# Shaping a minibinder against a DUF3013 family protein

Let's begin with the surface that the binder covered: an exposed strand edge, its neighbouring strands and the surrounding loops, where aromatic and aliphatic side chains sat among charged ones. It belongs to our target, a DUF3013 family protein from Aerococcaceae, possibly shown here as a single domain.

Target sequence: MISKEGDEMKRQELLVHLKRMLETTYFHYEWQLYWEEAWPYIELKFQLVLLNQQIKPITVLFYDVERVKIVEGDYLYAAAVDYNKGIEIGEVNAIIHYLRQLLAGARVQFLESSSTDFSLSWNEQTFQQIRQGMKSSHRYNEQRLLFPKVE

Starting 64-residue minibinder: MIADIRRYAPGEYLARIKDDDGIHYIFRGDAENIEGRLAAMVARFGSPEVEEALRENRRLARAQ

Every structure and outcome here was computed, so treat each as a plausible prediction that no experiment has checked.

At the start, the binder's third strand made backbone hydrogen bonds with target Arg67 and Lys69, while its first two strands reached target Glu36, Trp39, Tyr41 and Lys45. Each step applied substitutions to the best design so far, the current lead.

## 1. Glu12Arg + Leu14Lys + Ile26Asp

With Glu12Arg + Leu14Lys + Ile26Asp, the modelled interaction became far weaker, and the variant could not be placed reliably. Binder Glu12 had formed a salt bridge with target Lys45, which arginine would probably repel. Binder Leu14 had grazed target Tyr41, and Ile26 had rested against target Tyr41 and Val68. Burying charges there was probably costly too, though the three effects could not be separated.

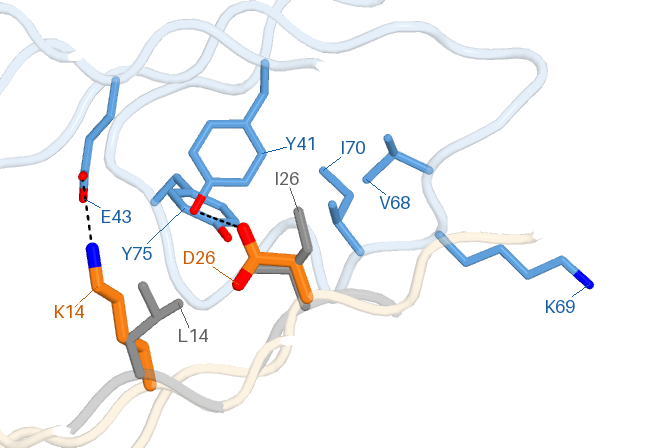
Ile26Asp and Leu14Lys, with old side chains in gray, new ones in orange, and target residues including Tyr41 and Val68 in blue. Throughout, dashed lines are the polar contacts of just the one model drawn; a bond that most other predictions lack is treated as absent in the text.

## 2. Arg6Lys + Lys18Phe + Arg28Leu

The calculation strongly disfavored Arg6Lys + Lys18Phe + Arg28Leu and found no dependable binding arrangement. Binder Arg6 had paired with target Glu36, while Lys18 had only brushed target Trp39. Arg28, on the binder's third strand, had formed a salt bridge with target Glu43 and a hydrogen bond with Tyr75. A leucine side chain can make neither, which may have contributed.

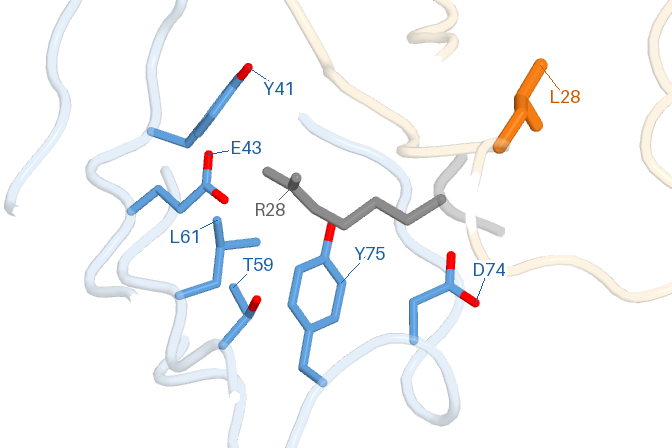
Arg28Leu, overlaid on the earlier design's pose, near target Glu43, Asp74 and Tyr75.

## 3. Tyr8Arg + Ile26Thr + Arg28Leu

Tyr8Arg + Ile26Thr + Arg28Leu greatly weakened the modelled interaction and left the pose uncertain. Binder Tyr8 had no stable partner at this stage, so the third strand seemed the likelier cause. Threonine offered less nonpolar surface to target Tyr41 and Val68, and leucine again removed the charge facing target Glu43.

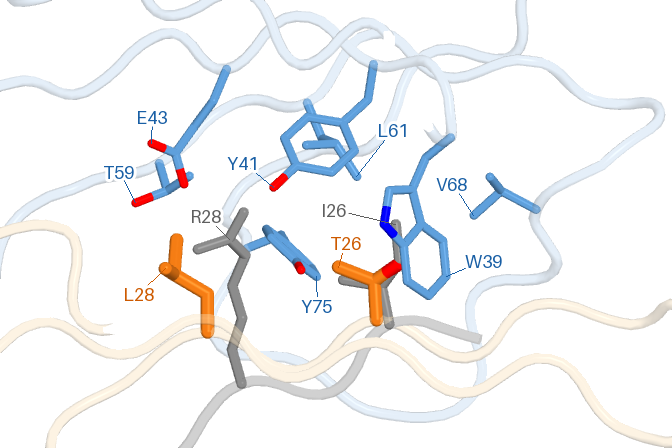
Ile26Thr and Arg28Leu beside target Tyr41, Glu43, Val68 and Tyr75.

## 4. Ile2Lys

Ile2Lys left the modelled interaction about the same. Neither side chain at this first-strand position held a lasting contact with the target, which probably explained the indifference. The starting design remained the current lead.

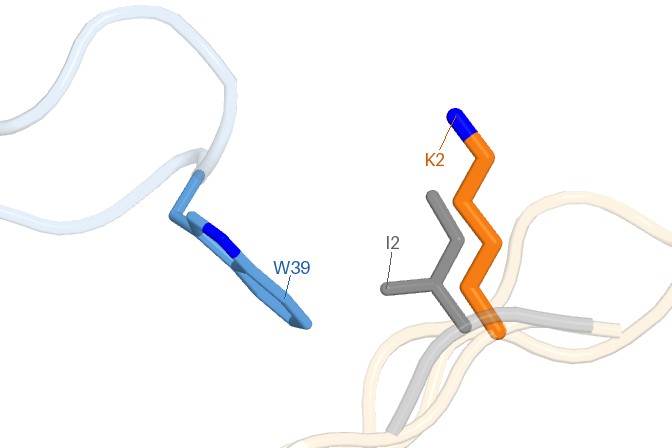
Ile2Lys shown with target Trp39.

## 5. His24Val

His24Val made the modelled interaction stronger and was carried forward. Like histidine, valine at this third-strand position nestled against target Trp39, Pro40 and Val68 and paired its backbone with target Arg67 and Lys69. Histidine's additional hydrogen bond to the Arg67 backbone disappeared. Elsewhere, binder Ile2 met target Trp39, and binder Lys18 gained a hydrogen bond to the backbone of target Ala38.

Why might giving up a hydrogen bond pay? Valine is nonpolar and beta-branched, so it plausibly suited both the hydrophobic patch and the strand geometry.

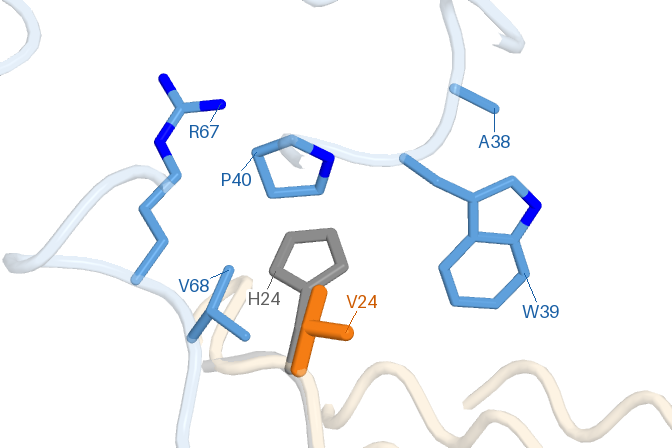
His24Val among target Trp39, Pro40, Arg67 and Val68.

## 6. Arg16Thr + Gly22Arg + Ile26Phe

Next came Arg16Thr + Gly22Arg + Ile26Phe, which the calculation heavily disfavored, yielding no trustworthy pose. Binder Arg16 had reached from the second strand to target Glu36, Trp39 and Tyr41, and threonine lacked its length and charge. Arginine at binder position 22 may have repelled nearby target Arg67, while phenylalanine at 26 may have crowded target Tyr41 and Val68.

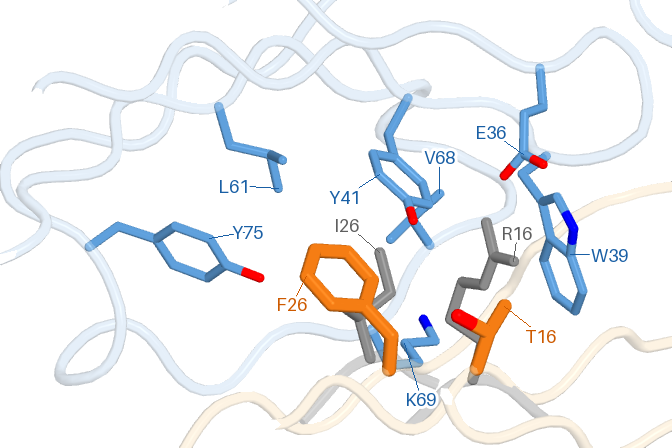
Ile26Phe and Arg16Thr, overlaid on the earlier design's pose, with target Glu36, Trp39, Tyr41 and Val68.

## 7. Val24Ile

The calculation was essentially indifferent to Val24Ile, so valine stayed. Isoleucine kept the same backbone pairing and the contacts with target Trp39, Pro40 and Val68, suggesting room for a slightly larger beta-branched residue. Meanwhile, binder Ile23 lost touch with target Arg67, and binder Arg28 came near the like-charged target Lys45.

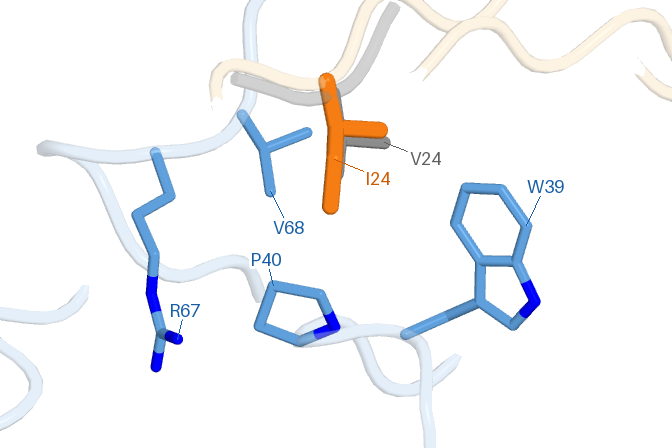
Val24Ile beside target Trp39, Pro40, Arg67 and Val68.

## 8. Ile17Met + Val24Lys + Phe27His

After Ile17Met + Val24Lys + Phe27His, the modelled interaction was much weaker, and the binder's placement was unclear. Binder Ile17 had only skimmed target Trp39, but Val24 had occupied the patch around it, and Phe27 had covered target Val71. Charged lysine and the more polar histidine probably matched those nonpolar surfaces poorly.

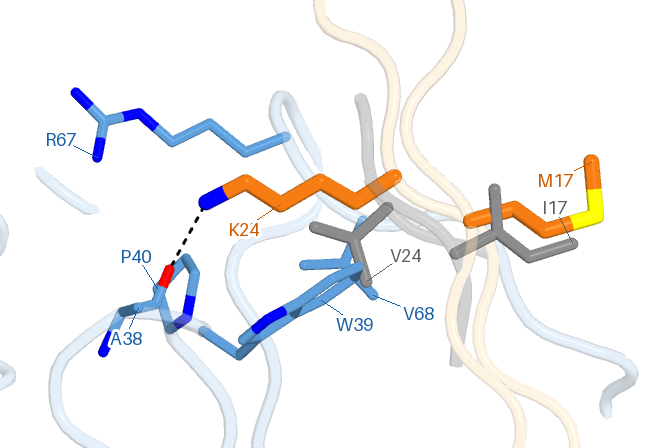
Val24Lys and Ile17Met near target Trp39, Pro40 and Val68.

## 9. Glu12Tyr + Lys18Phe + Val24Gln

Glu12Tyr + Lys18Phe + Val24Gln was sharply disfavored by the calculation, and no convincing complex emerged. Tyrosine could not keep the salt bridge to target Lys45, nor phenylalanine the hydrogen bond to target Ala38. Glutamine would have brought a polar amide against target Trp39 and Pro40. Any of these might have mattered.

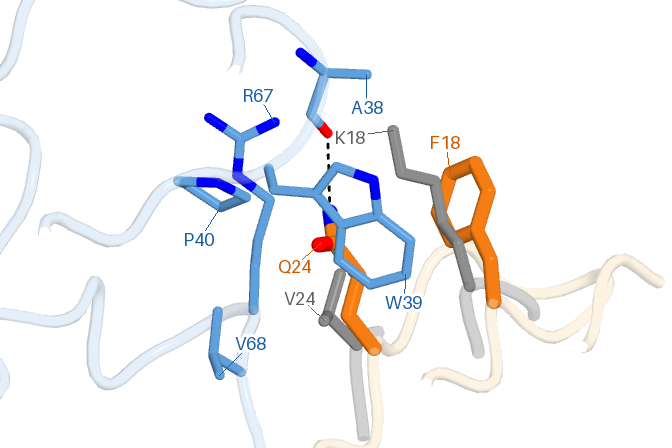
Val24Gln and Lys18Phe with target Ala38, Trp39 and Pro40.

## 10. Glu12Gln + Arg28His + Arg37Gly

The calculation favored Glu12Gln + Arg28His + Arg37Gly, and all three joined Val24 in the current lead. Binder position 12 exchanged its contacts with target Lys45 and Pro57 for one with Lys56. In the binder's helix, Gly37 only grazed target Val71, where arginine had leaned. Binder His28 gave up arginine's salt bridge to target Glu43, but hydrogen-bonded to Lys45 and Asp74, lay against Thr59 and Tyr75, and paired its backbone with Glu72 and Asp74.

Now follow the third strand. Binder Ile26 gained backbone hydrogen bonds with target Val71 and Glu72, and binder Tyr25 reached Val71. Packing was lost between binder Arg16 and target Tyr41, and between binder Val24 and target Val68. Smaller side chains may have let the strands zip further together, but no single substitution could be credited.

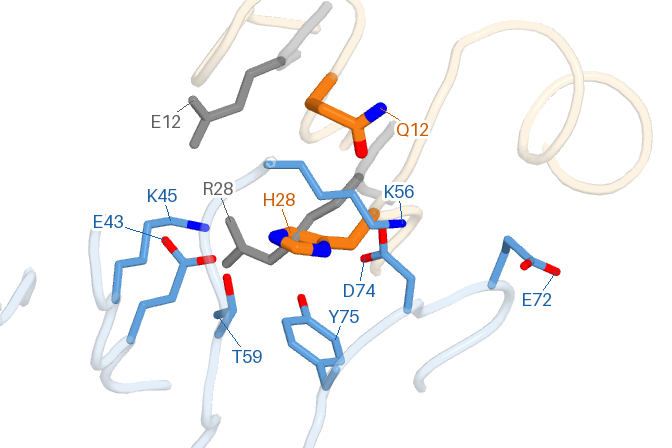
Arg28His and Glu12Gln with target Glu43, Lys45, Lys56, Glu72 and Asp74.

## 11. Tyr25Arg + Phe27Arg + Ala39Glu

Tyr25Arg + Phe27Arg + Ala39Glu produced a far weaker modelled interaction, without a settled pose. Binder Ala39, in the helix, had made no regular target contact. Both aromatic rings, however, had lain against target Val71, and Tyr25 also against target Lys69. Arginines probably covered the valine less well and added positive charge beside the lysine.

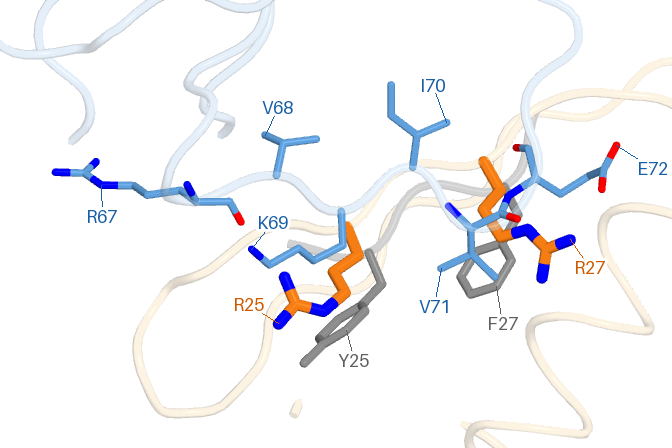
Phe27Arg and Tyr25Arg, overlaid on the earlier design's pose, along target Lys69, Ile70 and Val71.

## 12. Arg6Asn + Ala9Phe + Phe27Lys

With Arg6Asn + Ala9Phe + Phe27Lys, the modelled interaction weakened greatly, despite some new contacts. Binder Phe9 kept target Pro57 and added Lys45, while binder Lys27 kept target Val71 and added a salt bridge to Asp74. But binder position 6 lost its salt bridge to target Glu36, Ile26 its backbone bond to target Glu72, and His28 its bond to target Lys45, though it gained others with Glu43 and Tyr75. The losses apparently outweighed the gains.

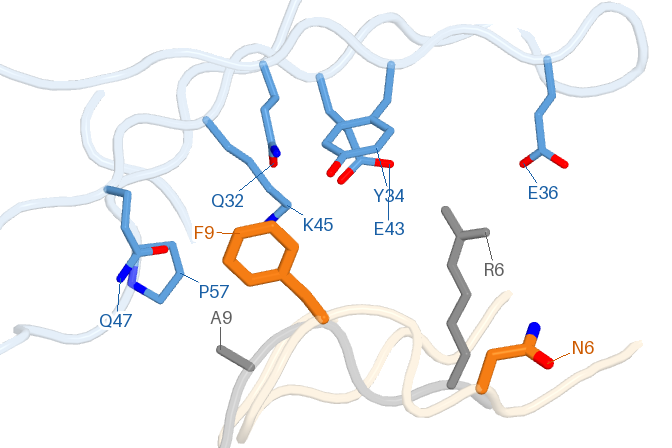
Ala9Phe and Arg6Asn near target Glu36, Lys45 and Pro57.

## 13. Phe27Arg

On its own, Phe27Arg was strongly disfavored by the calculation. Arginine still touched target Val71 and even formed a salt bridge with Asp74. Yet binder Tyr25 lost Val71, and binder Ile26 lost its backbone bonds to target Val71 and Glu72. New contacts with target Glu43, Leu61 and Val68 did not compensate. We can infer that the phenyl ring helped support the extended strand pairing.

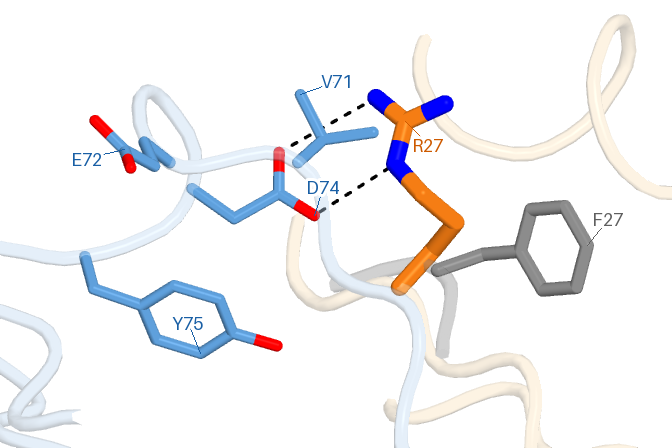
Phe27Arg beside target Val71, Glu72, Asp74 and Tyr75.

## 14. Gln12Tyr + Tyr25Arg + Phe27Arg

Gln12Tyr + Tyr25Arg + Phe27Arg made the modelled interaction much weaker, with no reliable geometry to inspect. Binder Gln12 had rested on target Lys56, and tyrosine's effect there remained unknown. Removing both rings from target Val71 could have been enough, since Phe27Arg alone had been so costly.

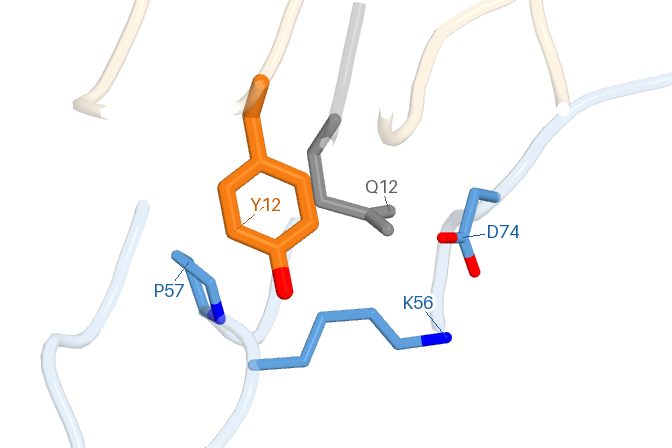
Gln12Tyr with target Lys56, Pro57 and Asp74.

## 15. Gly29Ala

For Gly29Ala, the modelled interaction came out far weaker. This third-strand glycine had only brushed target Asp74, and alanine held no stable contact, so direct contacts explained little. However, the neighbours shifted as in step 13, with binder Ile26 again losing its backbone bonds to target Val71 and Glu72. Perhaps the longer pairing needed a backbone shape that glycine adopts more easily.

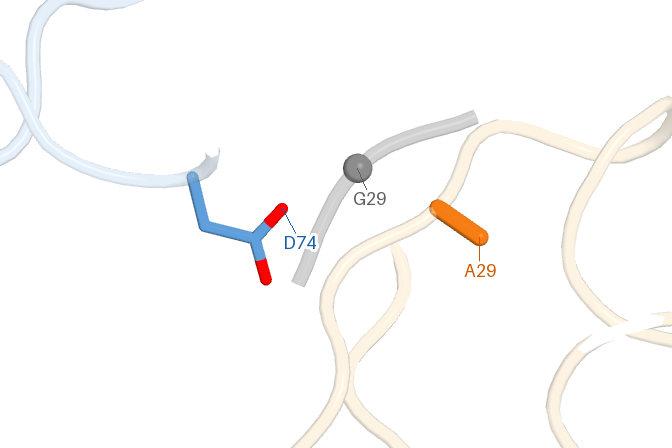
Gly29Ala shown with target Asp74.

## 16. Tyr8Leu + Arg16Lys + Val24Met

Tyr8Leu + Arg16Lys + Val24Met was heavily disfavored by the calculation, which could not position the variant with confidence. By now, binder Tyr8 lay against target Lys45 and Pro57, where leucine would offer less surface. Lysine may not have reproduced arginine's simultaneous hold on target Glu36, Trp39 and Tyr41, and methionine lacked valine's beta-branching. Their individual costs stayed unresolved.

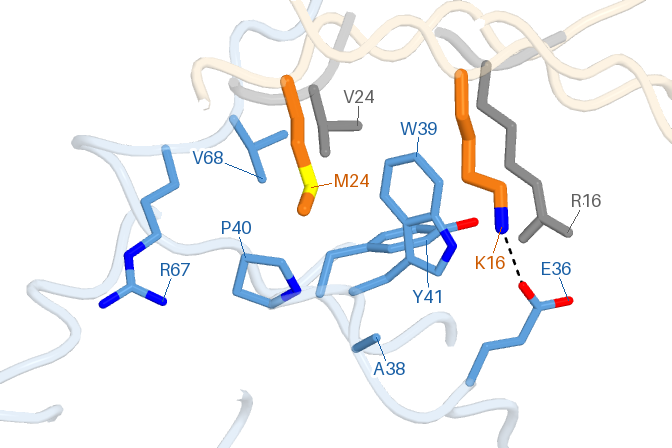
Val24Met and Arg16Lys among target Glu36, Trp39, Pro40 and Tyr41.

## What this target wants from a binder

The best design came from step 10 and carried Glu12Gln + His24Val + Arg28His + Arg37Gly. Its modelled interaction was far stronger than the starting design's, and its interface was predicted with confidence.

Final sequence: MIADIRRYAPGQYLARIKDDDGIVYIFHGDAENIEGGLAAMVARFGSPEVEEALRENRRLARAQ

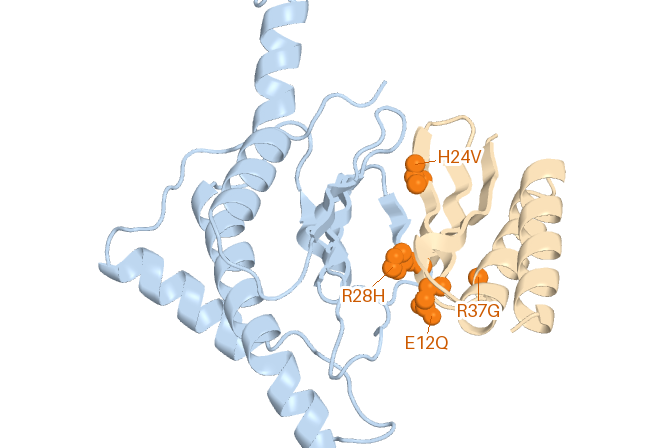
The whole final complex, with the target in pale blue, the binder in pale orange and side chains that differ from the start as orange spheres.

So what should you take away? The predictions favored a binder strand whose positions 24, 26 and 28 paired with the target backbone between Arg67 and Asp74. Along it, they favored valine or isoleucine at 24 against target Trp39 and Pro40, isoleucine at 26 against target Tyr41, Val68 and Tyr75, aromatic rings at 25 and 27 over target Val71, and glycine at 29. Binder His28 was favored in company with Gln12 and Gly37. Around that core, the best design kept Arg6 and Arg16 facing target Glu36, Lys18 by target Ala38 and Trp39, and Tyr8 against target Lys45 and Pro57.

The preferences at binder positions 24, 27 and 29 rested on single substitutions, while the others were inferred from combinations. The predictions argued against charged or polar side chains on the nonpolar patches, against enlarging binder Gly29, and against gaining a salt bridge at the expense of backbone pairing.